The target was a DUF7344 domain-containing protein from Halobellus, or possibly one domain of it: MVYSRNGADSSAERREDSEQLADDQLYQALASRTRRRLLFFLLDEKESTVETVATVLAGWNADETGSMSTAADRDKILLELSHNHLPRLEEAGLLSYDRQGGDLRIERLDPLLAALVSKSVDSERMPES

The starting binder was an antibody Fv: VH: QVQLTESGPGLVAPSQSLSITCTVSGFSLSGYGLHWVRQPPGKGLEWLVVIRTSGKKYYNSALKSRLSISKDNSKSQVFLKMNSLQTDDTAMYYCARSLTFPYWGQGTTLTVSS VL: DIELTQSPATLSVTPGDSVSLSCRASQSVYANLHWYQQKSHESPRLLIKYIIALDSGIPSRFSGSGSGTDFTLSINSVETEDFGMYFCQQDQSHPYTFGGGTKLEIK

Co-folded model of the target and the binder:
């Protein structure tokens, strides 16, 4: 070991860097209202499809505004899921996404993460439209 | 405000069928699954069935042959049918909204008696 | 089916006591364990979801803990309004199941 001081600090640095990197990826994955809602839905359903999730999210948006969901609303969300949200969640290790079939499966979440996601969505639902 | 209200026949003879309706307001059935749970007098809770947002259905395996569930999103209603009723089907029947069960109806009592 | 076993069946306590209620699963339910309160002639009320998360409006004297197969609901300083039935429930796999319940009653 050329860096003996770094050797002793490298154990602590590895832990801090690993914890920091994991925290950064997790926080970035959770920074989207859409991604938090998606995760909460899958915590309950365990598995679903991109099309089902898009329909549910469109319906939740419509409920908040007192309007009706349209096919155009769902199609926009479907594209955002496929091209942005699902790849990001999969990269963070929070779900499995089969692009060919459109199948989604939630990964096993730490209880603190599951609790956080559920409380986050509860807070968003409490505001009356 | 989220509300669920069950309505059913109250008293039914053995071997007949139960039909009960859950009417919901304050949310859309396109966004949430709806569950049925029953509770015999003085006893615990027994989960019966869910209809998911996709229309997919999952049944308590012990009762699957006697249960059916359907919904009409435009009427905000979910329908439970149970065939071949026996006296031990006497219970309070609740509907409950998914994403855990934060909202329950007040329940409707079914008595199966000759 | 995943069986949930609650113990004890009955707890007789005086207001101000602190208590713990046990729920054991026949196989791992991961984070998918929730707690409900039911008072006489009322519908169940969600208390805690995903082992530890208090539902909106639930007093902080309630807490949950555990993992996998062994779970606890704790009430710090029981109040008179807390007497009733308590159920654990899992939604990890179908069929969803409830524990048999613990009755919390005044001594």
């Amino acid at each position: 070991m050329v860096y003996s001081r770094n050797g002793a600090d490298s154990s602590a640095e590895r832990r801090e860097d690993s914890e920091q990197l994991a925290d950064d990826q997790l926080y970035q994955a959770l920074a989207s209202r859409t991604r938090r809602r998606l995760l909460f839905f899958l915590l309950d359903e365990k598995e679903s499809t991109v099309e089902t999730v898009a329909t549910v999210l469109a319906g939740w948006n419509a409920d908040e505004t007192g309007s009706m969901s349209t096919a155009a609303d769902r199609d926009k969300i479907l594209l955002e899921l496929s091209h942005n949200h699902l790849p990001r969640l999969e990269e963070a290790g929070l779900l499995s996404y089969d692009r060919q079939g459109g199948d989604l499966r939630i990964e096993r979440l730490d209880p603190l993460l599951a609790a956080l996601v559920s409380k986050s969505v509860d807070s968003e639902r409490m505001p009356e439209s | 405000q989220v509300q669920l209200t069950e309505s059913g026949p109250g008293l039914v003879a053995p071997s007949q069928s139960l039909s009960i309706t859950c009417t919901v307001s304050g949310f859309s059935l396109s966004g949430y699954g709806l569950h049925w749970v029953r509770q015999p007098p003085g006893k615990g809770l027994e989960w019966l069935v869910v209809i998911r947002t996709s229309g997919k259905k999952y049944y308590n395996s012990a009762l699957k042959s006697r249960l059916s569930i359907s919904k009409d999103n435009s009427k905000s209603q979910v329908f439970l049918k149970m065939n071949s009723l026996q006296t031990d089907d006497t219970a309070m029947y609740y509907c409950a909204r998914s994403l855990t069960f934060p909202y329950w109806g007040q329940g409707t009592t079914l008595t199966v008696s000759s | 089916d995943i069986e949930l076993t609650q113990s004890p069946a009955t707890l007789s306590v005086t207001p101000g006591d602190s208590v713990s209620l046990s729920c054991r699963a026949s196989q791992s339910v991961y984070a998918n364990l929730h707690w409900y309160q039911q008072k006489s002639h009322e519908s169940p009320r969600l208390l805690i979801k995903y082992i530890i998360a208090l539902d909106s409006g639930i007093p902080s004297r309630f807490s949950g803990s555990g993992s996998g197969t062994d779970f606890t609901l704790s009430i710090n300083s029981v109040e008179t309004e807390d007497f009733g039935m308590y159920f654990c429930q899992q939604d990890q796999s179908h069929p969803y199941t409830f524990g048999g319940g613990t009755k919390l009653e005044i001594k």

The site was largely helical, combining a hydrophobic patch (Phe40, Val56, Trp60), an acidic pair (Asp44, Glu45) and a stretch from Arg108 to Arg125. Heavy-chain residues carry the prefix H:, light-chain residues L: and target residues none, with numbering sequential along each chain. Initially, H:Leu99 and H:Tyr32 lay against the patch, H:Arg52 paired with both acids, and CDR-L2 covered the helix around Ala115. All structures and effects on binding here came from prediction, so they are plausible estimates and were not measured.

The first variant, L:I52V, was predicted to strengthen binding and became the working design. In CDR-L2, isoleucine had touched Leu112 and Ala115, whereas the smaller valine kept only Leu112. The antibody shifted, and H:Ser54 gained a backbone hydrogen bond to Glu45. The benefit may therefore have come from how the whole binder settled.

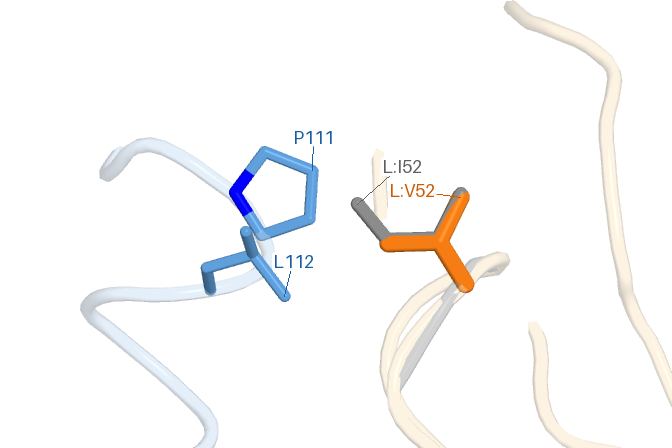
L:I52V beside Pro111 and Leu112, with the old side chain gray, the new one orange and target residues blue. Each close-up shows one of several predicted models, with close polar atoms joined by dashes; the description keeps to bonds found in a majority of the models.

Combining H:S30A with L:Y50L strongly reduced predicted binding. Alanine could not keep the hydrogen bond from H:Ser30 to Asp63. L:Tyr50 had spread across Pro111, Ala114 and Ala115, while leucine reached only Ala114. The pose also moved, and either loss could have contributed.

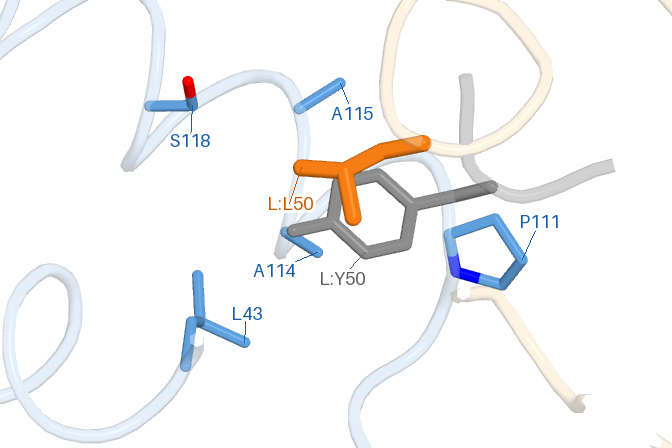
L:Y50L with Leu43, Pro111, Ala114, Ala115 and Ser118.

L:D91K, in CDR-L3, underperformed in silico. Lysine preserved the backbone hydrogen bond to Lys46 and added a salt bridge to Asp44. However, the binder shifted, separating H:Ser28 and H:Ser30 from Asp63 and H:Tyr32 from Phe40. An attractive new charge pair evidently did not guarantee a better interface.

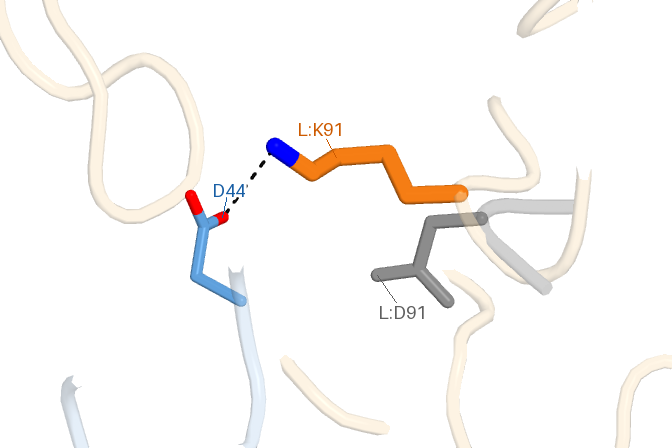
L:D91K next to Asp44.

H:R97T was expected to hurt binding. In the working design, this CDR-H3 arginine formed a salt bridge with Asp122. Threonine, short and uncharged, made no lasting contact with the target, so the missing reach and charge were a likely cause.

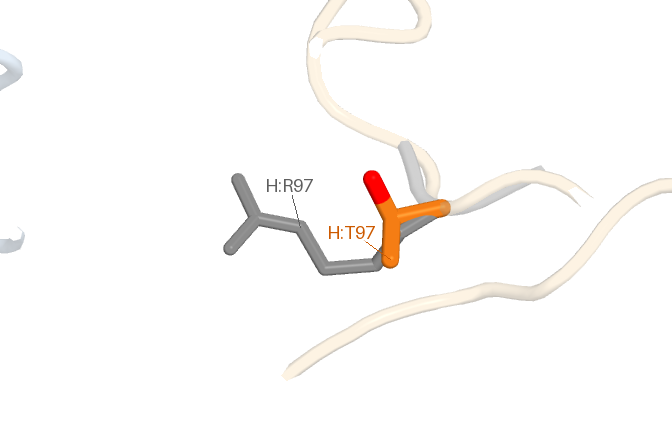
H:R97T, with no target residue near enough to be drawn.

With H:Y32W, predicted binding was reduced. Tryptophan met the same partners as the CDR-H1 tyrosine: Phe40, Trp60 and Arg125. Its larger ring may have nudged the antibody aside, since heavy-chain hydrogen bonds to Asp63 and Glu45 disappeared as the pose changed.

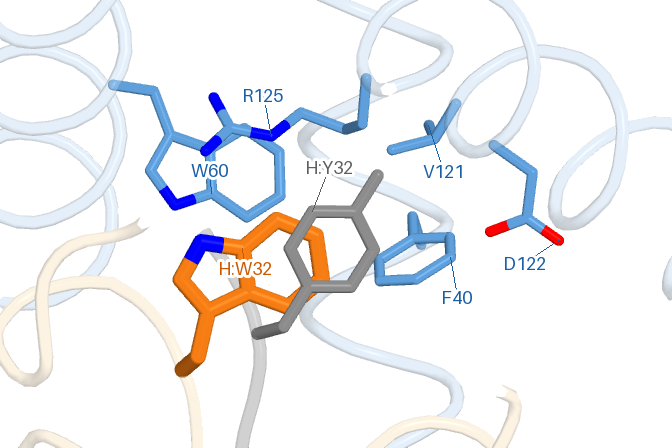
H:Y32W among Phe40, Trp60, Asp122 and Arg125.

The pair H:G33N and H:R52H was predicted to be very damaging. Asparagine hydrogen-bonded to Asp44 and Glu45, where glycine had only grazed Asp44. Histidine bonded to Glu45 but gave up the arginine's salt bridge and backbone hydrogen bond with Asp44. Neutral polar groups may have been a poor substitute for a positive charge here, although the changes were not separated.

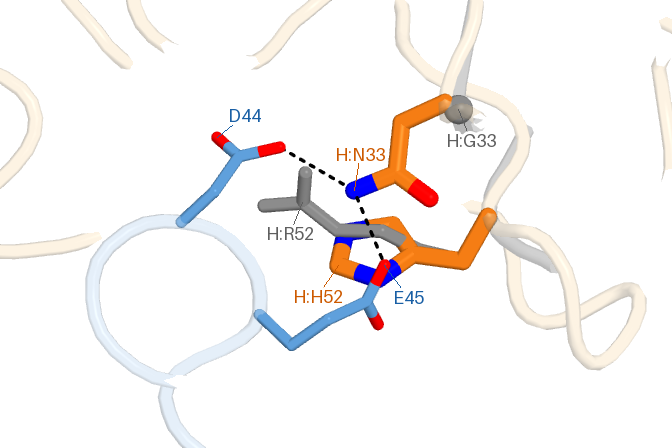
H:R52H and H:G33N facing Asp44 and Glu45.

H:R52W, on its own, was predicted to weaken binding sharply. Tryptophan still rested against Glu45, but all the arginine's interactions with Asp44 were gone. This isolated the CDR-H2 position and suggested that bulk could not replace a flexible, positively charged hydrogen-bond donor beside the acids.

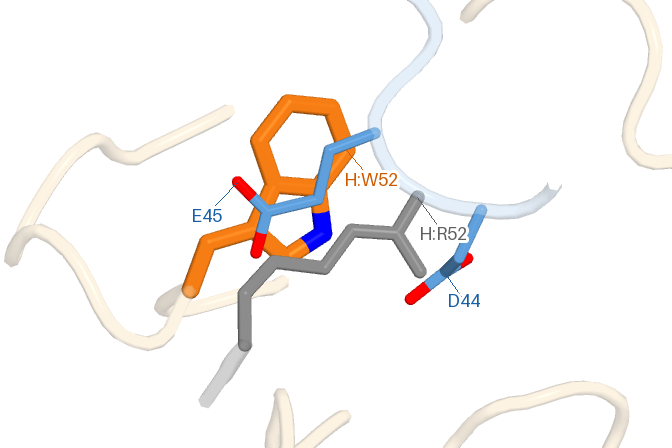
H:R52W beside Asp44 and Glu45.

H:G31E underperformed by a wide margin in silico. The CDR-H1 glycine had only skimmed Phe40 and Trp60. Glutamate reached Gly59 and Trp60 but brought its negative charge close to Asp63, and the antibody adopted a different pose. Repulsion plausibly outweighed the added contact.

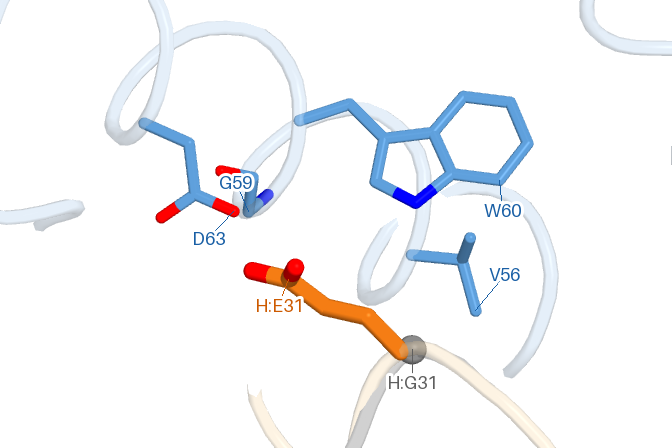
H:G31E near Val56, Gly59, Trp60 and Asp63.

Together, H:Y32H and L:D91Y were expected to hurt considerably. Histidine lost Phe40 and only brushed Trp60 and Arg125. The new light-chain tyrosine lay against Asp44 and hydrogen-bonded to it, keeping the backbone bond to Lys46. Poorer aromatic packing was one possible cause, but the pose shifted and neither change could be singled out.

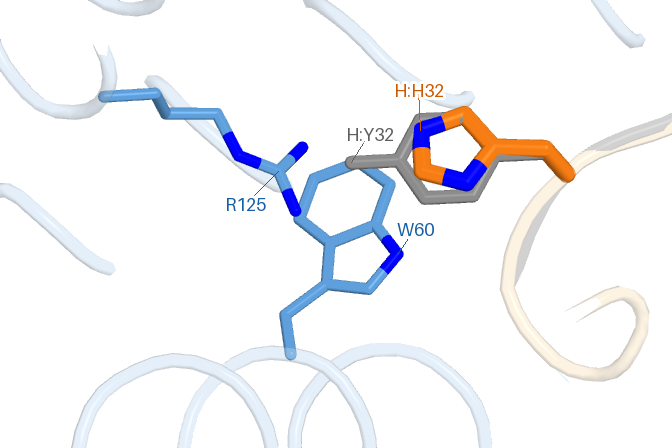
H:Y32H with Trp60 and Arg125.

For H:L99I, predicted binding fell steeply. This CDR-H3 leucine had sat against Phe40, Leu43 and Asp44, and isoleucine exchanged Leu43 for Phe41. So modest a difference did not readily explain the result. Branching nearer the backbone may have suited this position poorly, even with size and hydrophobicity conserved.

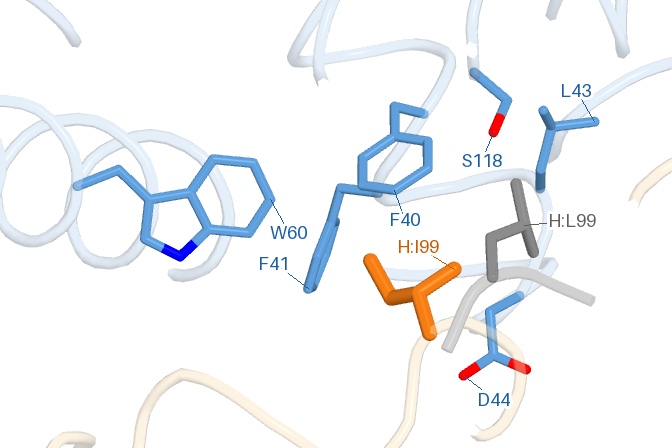
H:L99I among Phe40, Phe41, Leu43, Asp44 and Trp60.

H:S54R with H:S98H was predicted to be highly damaging. H:Ser54 had touched Phe41 and hydrogen-bonded to Glu45, while H:Ser98 had bonded to Asp44. The variant could not be placed reliably on the target, so its contacts were unknown. Crowding by either larger side chain was a possible explanation.

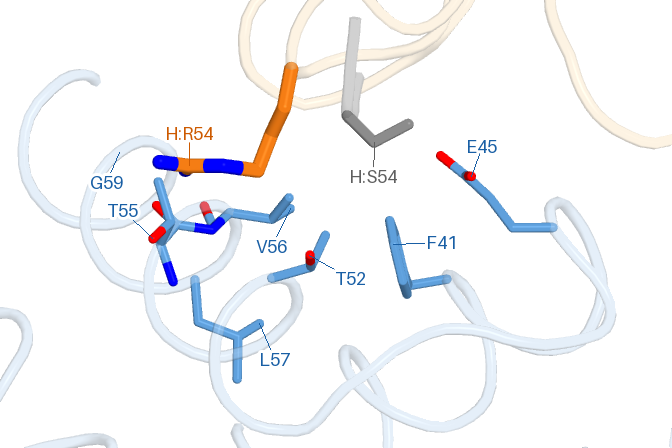
H:S54R laid onto the earlier pose, near Phe41, Glu45, Thr52 and Val56.

L:D91S was predicted to weaken binding. Serine retained the backbone bond to Lys46, yet the binder again slid away from its heavy-chain contacts with Asp63 and Phe40, gaining others with Trp60, Arg125 and Glu45. Every replacement here had kept that backbone bond, so the aspartate's apparent advantage had no clear local explanation.

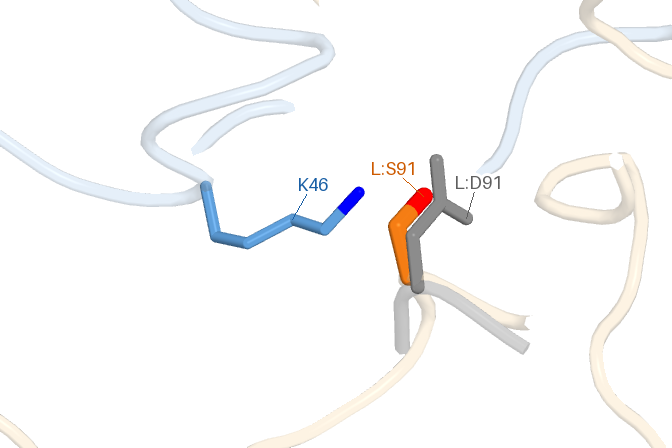
L:D91S next to Lys46.

H:S54D outperformed the working design in silico and replaced it. Aspartate surrendered the serine's contact with Phe41 and hydrogen bonds to Glu45, and placed a like charge near that glutamate. In the shifted pose, however, H:Arg52 formed salt bridges with Glu45 and Glu47, and the H:Gly31 backbone bonded to Trp60. The gain probably arose from this rearrangement, which also cost the bonds to Asp63.

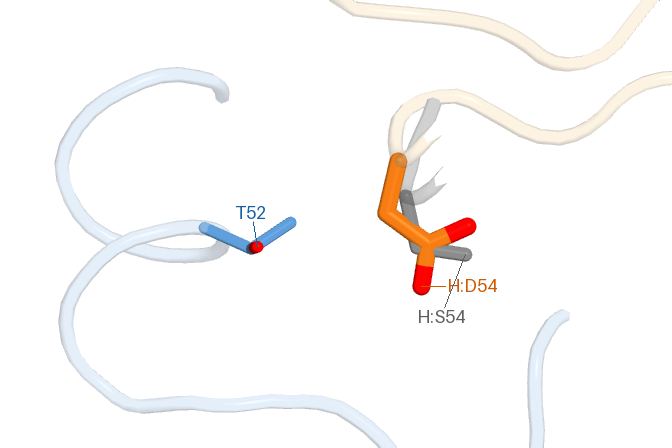
H:S54D near the target's Thr52.

The combination of H:R52I and L:S56R greatly reduced predicted binding, and no trustworthy pose emerged. Isoleucine could supply neither the salt bridges nor the hydrogen bonds that H:Arg52 had made with Glu45 and Glu47. L:Ser56 had been only marginally in contact with Asp122. Losing the arginine was the likelier cause, given the earlier variants, though the light-chain change was never tested alone.

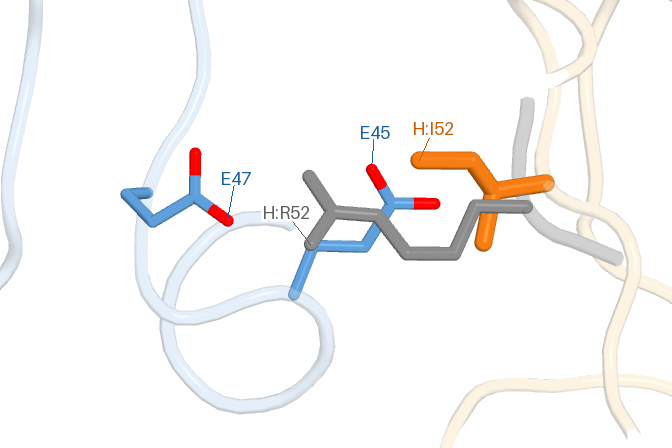
H:R52I laid onto the earlier pose, with Glu45 and Glu47.

With H:G31L and L:Q92E, predicted binding was improved, and both were carried forward. Leucine traded the glycine's backbone bond for nonpolar contact with Val56, Gly59 and Trp60, without the charge that glutamate had brought. In CDR-L3, a glutamine that had scarcely reached Lys46 became a glutamate paired with Arg108. The backbones of H:Leu99 and H:Thr100 also bonded to Asp44. Both changes made chemical sense, but their shares of the gain were unknown.

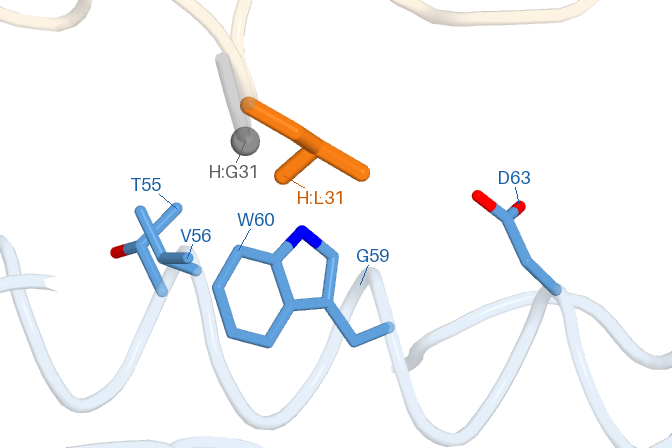
H:G31L with Val56, Gly59, Trp60 and Asp63.

H:L31Q together with L:A53L was expected to hurt. Glutamine kept Trp60 but lost Val56 and Gly59, while the new CDR-L2 leucine touched Pro111 and Leu112 instead of the alanine's partners, Ala115 and Lys119. The CDR-H3 backbone bonds to Asp44 also vanished. The result fitted a preference for a nonpolar side chain at H:31, without proving it.

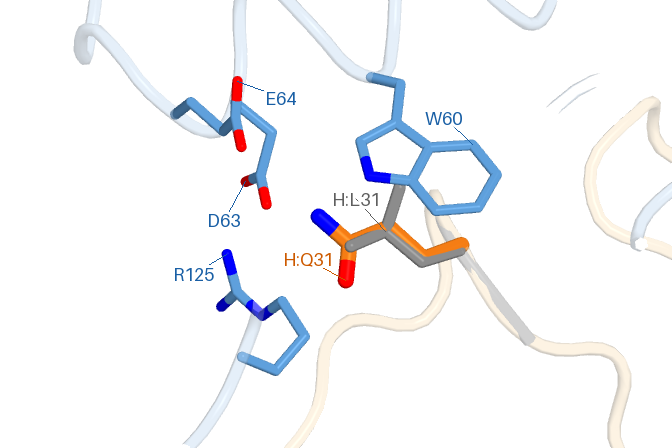
H:L31Q with Trp60, Asp63, Glu64 and Arg125.

The best design carried L:I52V, H:S54D, H:G31L and L:Q92E. It had a confidently modelled interface and far outperformed the starting antibody in silico.

Its sequence was: VH: QVQLTESGPGLVAPSQSLSITCTVSGFSLSLYGLHWVRQPPGKGLEWLVVIRTDGKKYYNSALKSRLSISKDNSKSQVFLKMNSLQTDDTAMYYCARSLTFPYWGQGTTLTVSS VL: DIELTQSPATLSVTPGDSVSLSCRASQSVYANLHWYQQKSHESPRLLIKYIVALDSGIPSRFSGSGSGTDFTLSINSVETEDFGMYFCQQDESHPYTFGGGTKLEIK

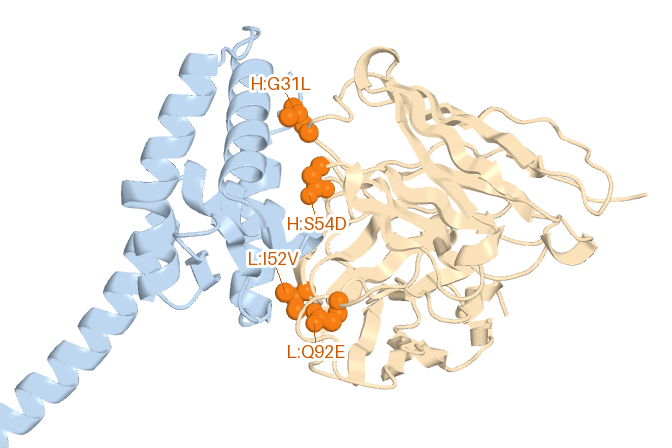
The final complex, with the target pale blue, the binder pale orange and the changed side chains as orange spheres.

For this target, the predictions favored nonpolar and aromatic side chains over the Phe40, Val56 and Trp60 patch: leucine at H:99, tyrosine at H:32 and probably leucine at H:31. Beside the acidic residues Asp44, Glu45 and Glu47, they favored arginine at H:52, with the CDR-H3 backbone bonding to Asp44. The light chain covered the opposite helix with L:Tyr50 and a small L:Ala53, while L:Lys49 paired with Asp122 and L:Glu92 with Arg108. The preferences for L:Tyr50, L:Ala53 and L:Glu92 rested only on paired changes.

The predictions also favored valine at L:52 and aspartate at H:54, apparently through their effect on the pose, and keeping H:Arg97 and L:Asp91 even though both ended up near like charges. They argued against removing the charge at H:52, placing glutamate at H:31 near Asp63, and assuming that close relatives, such as isoleucine at H:99 or tryptophan at H:32, would fit. A new salt bridge or hydrogen bond was best judged alongside what the rest of the interface gained or lost.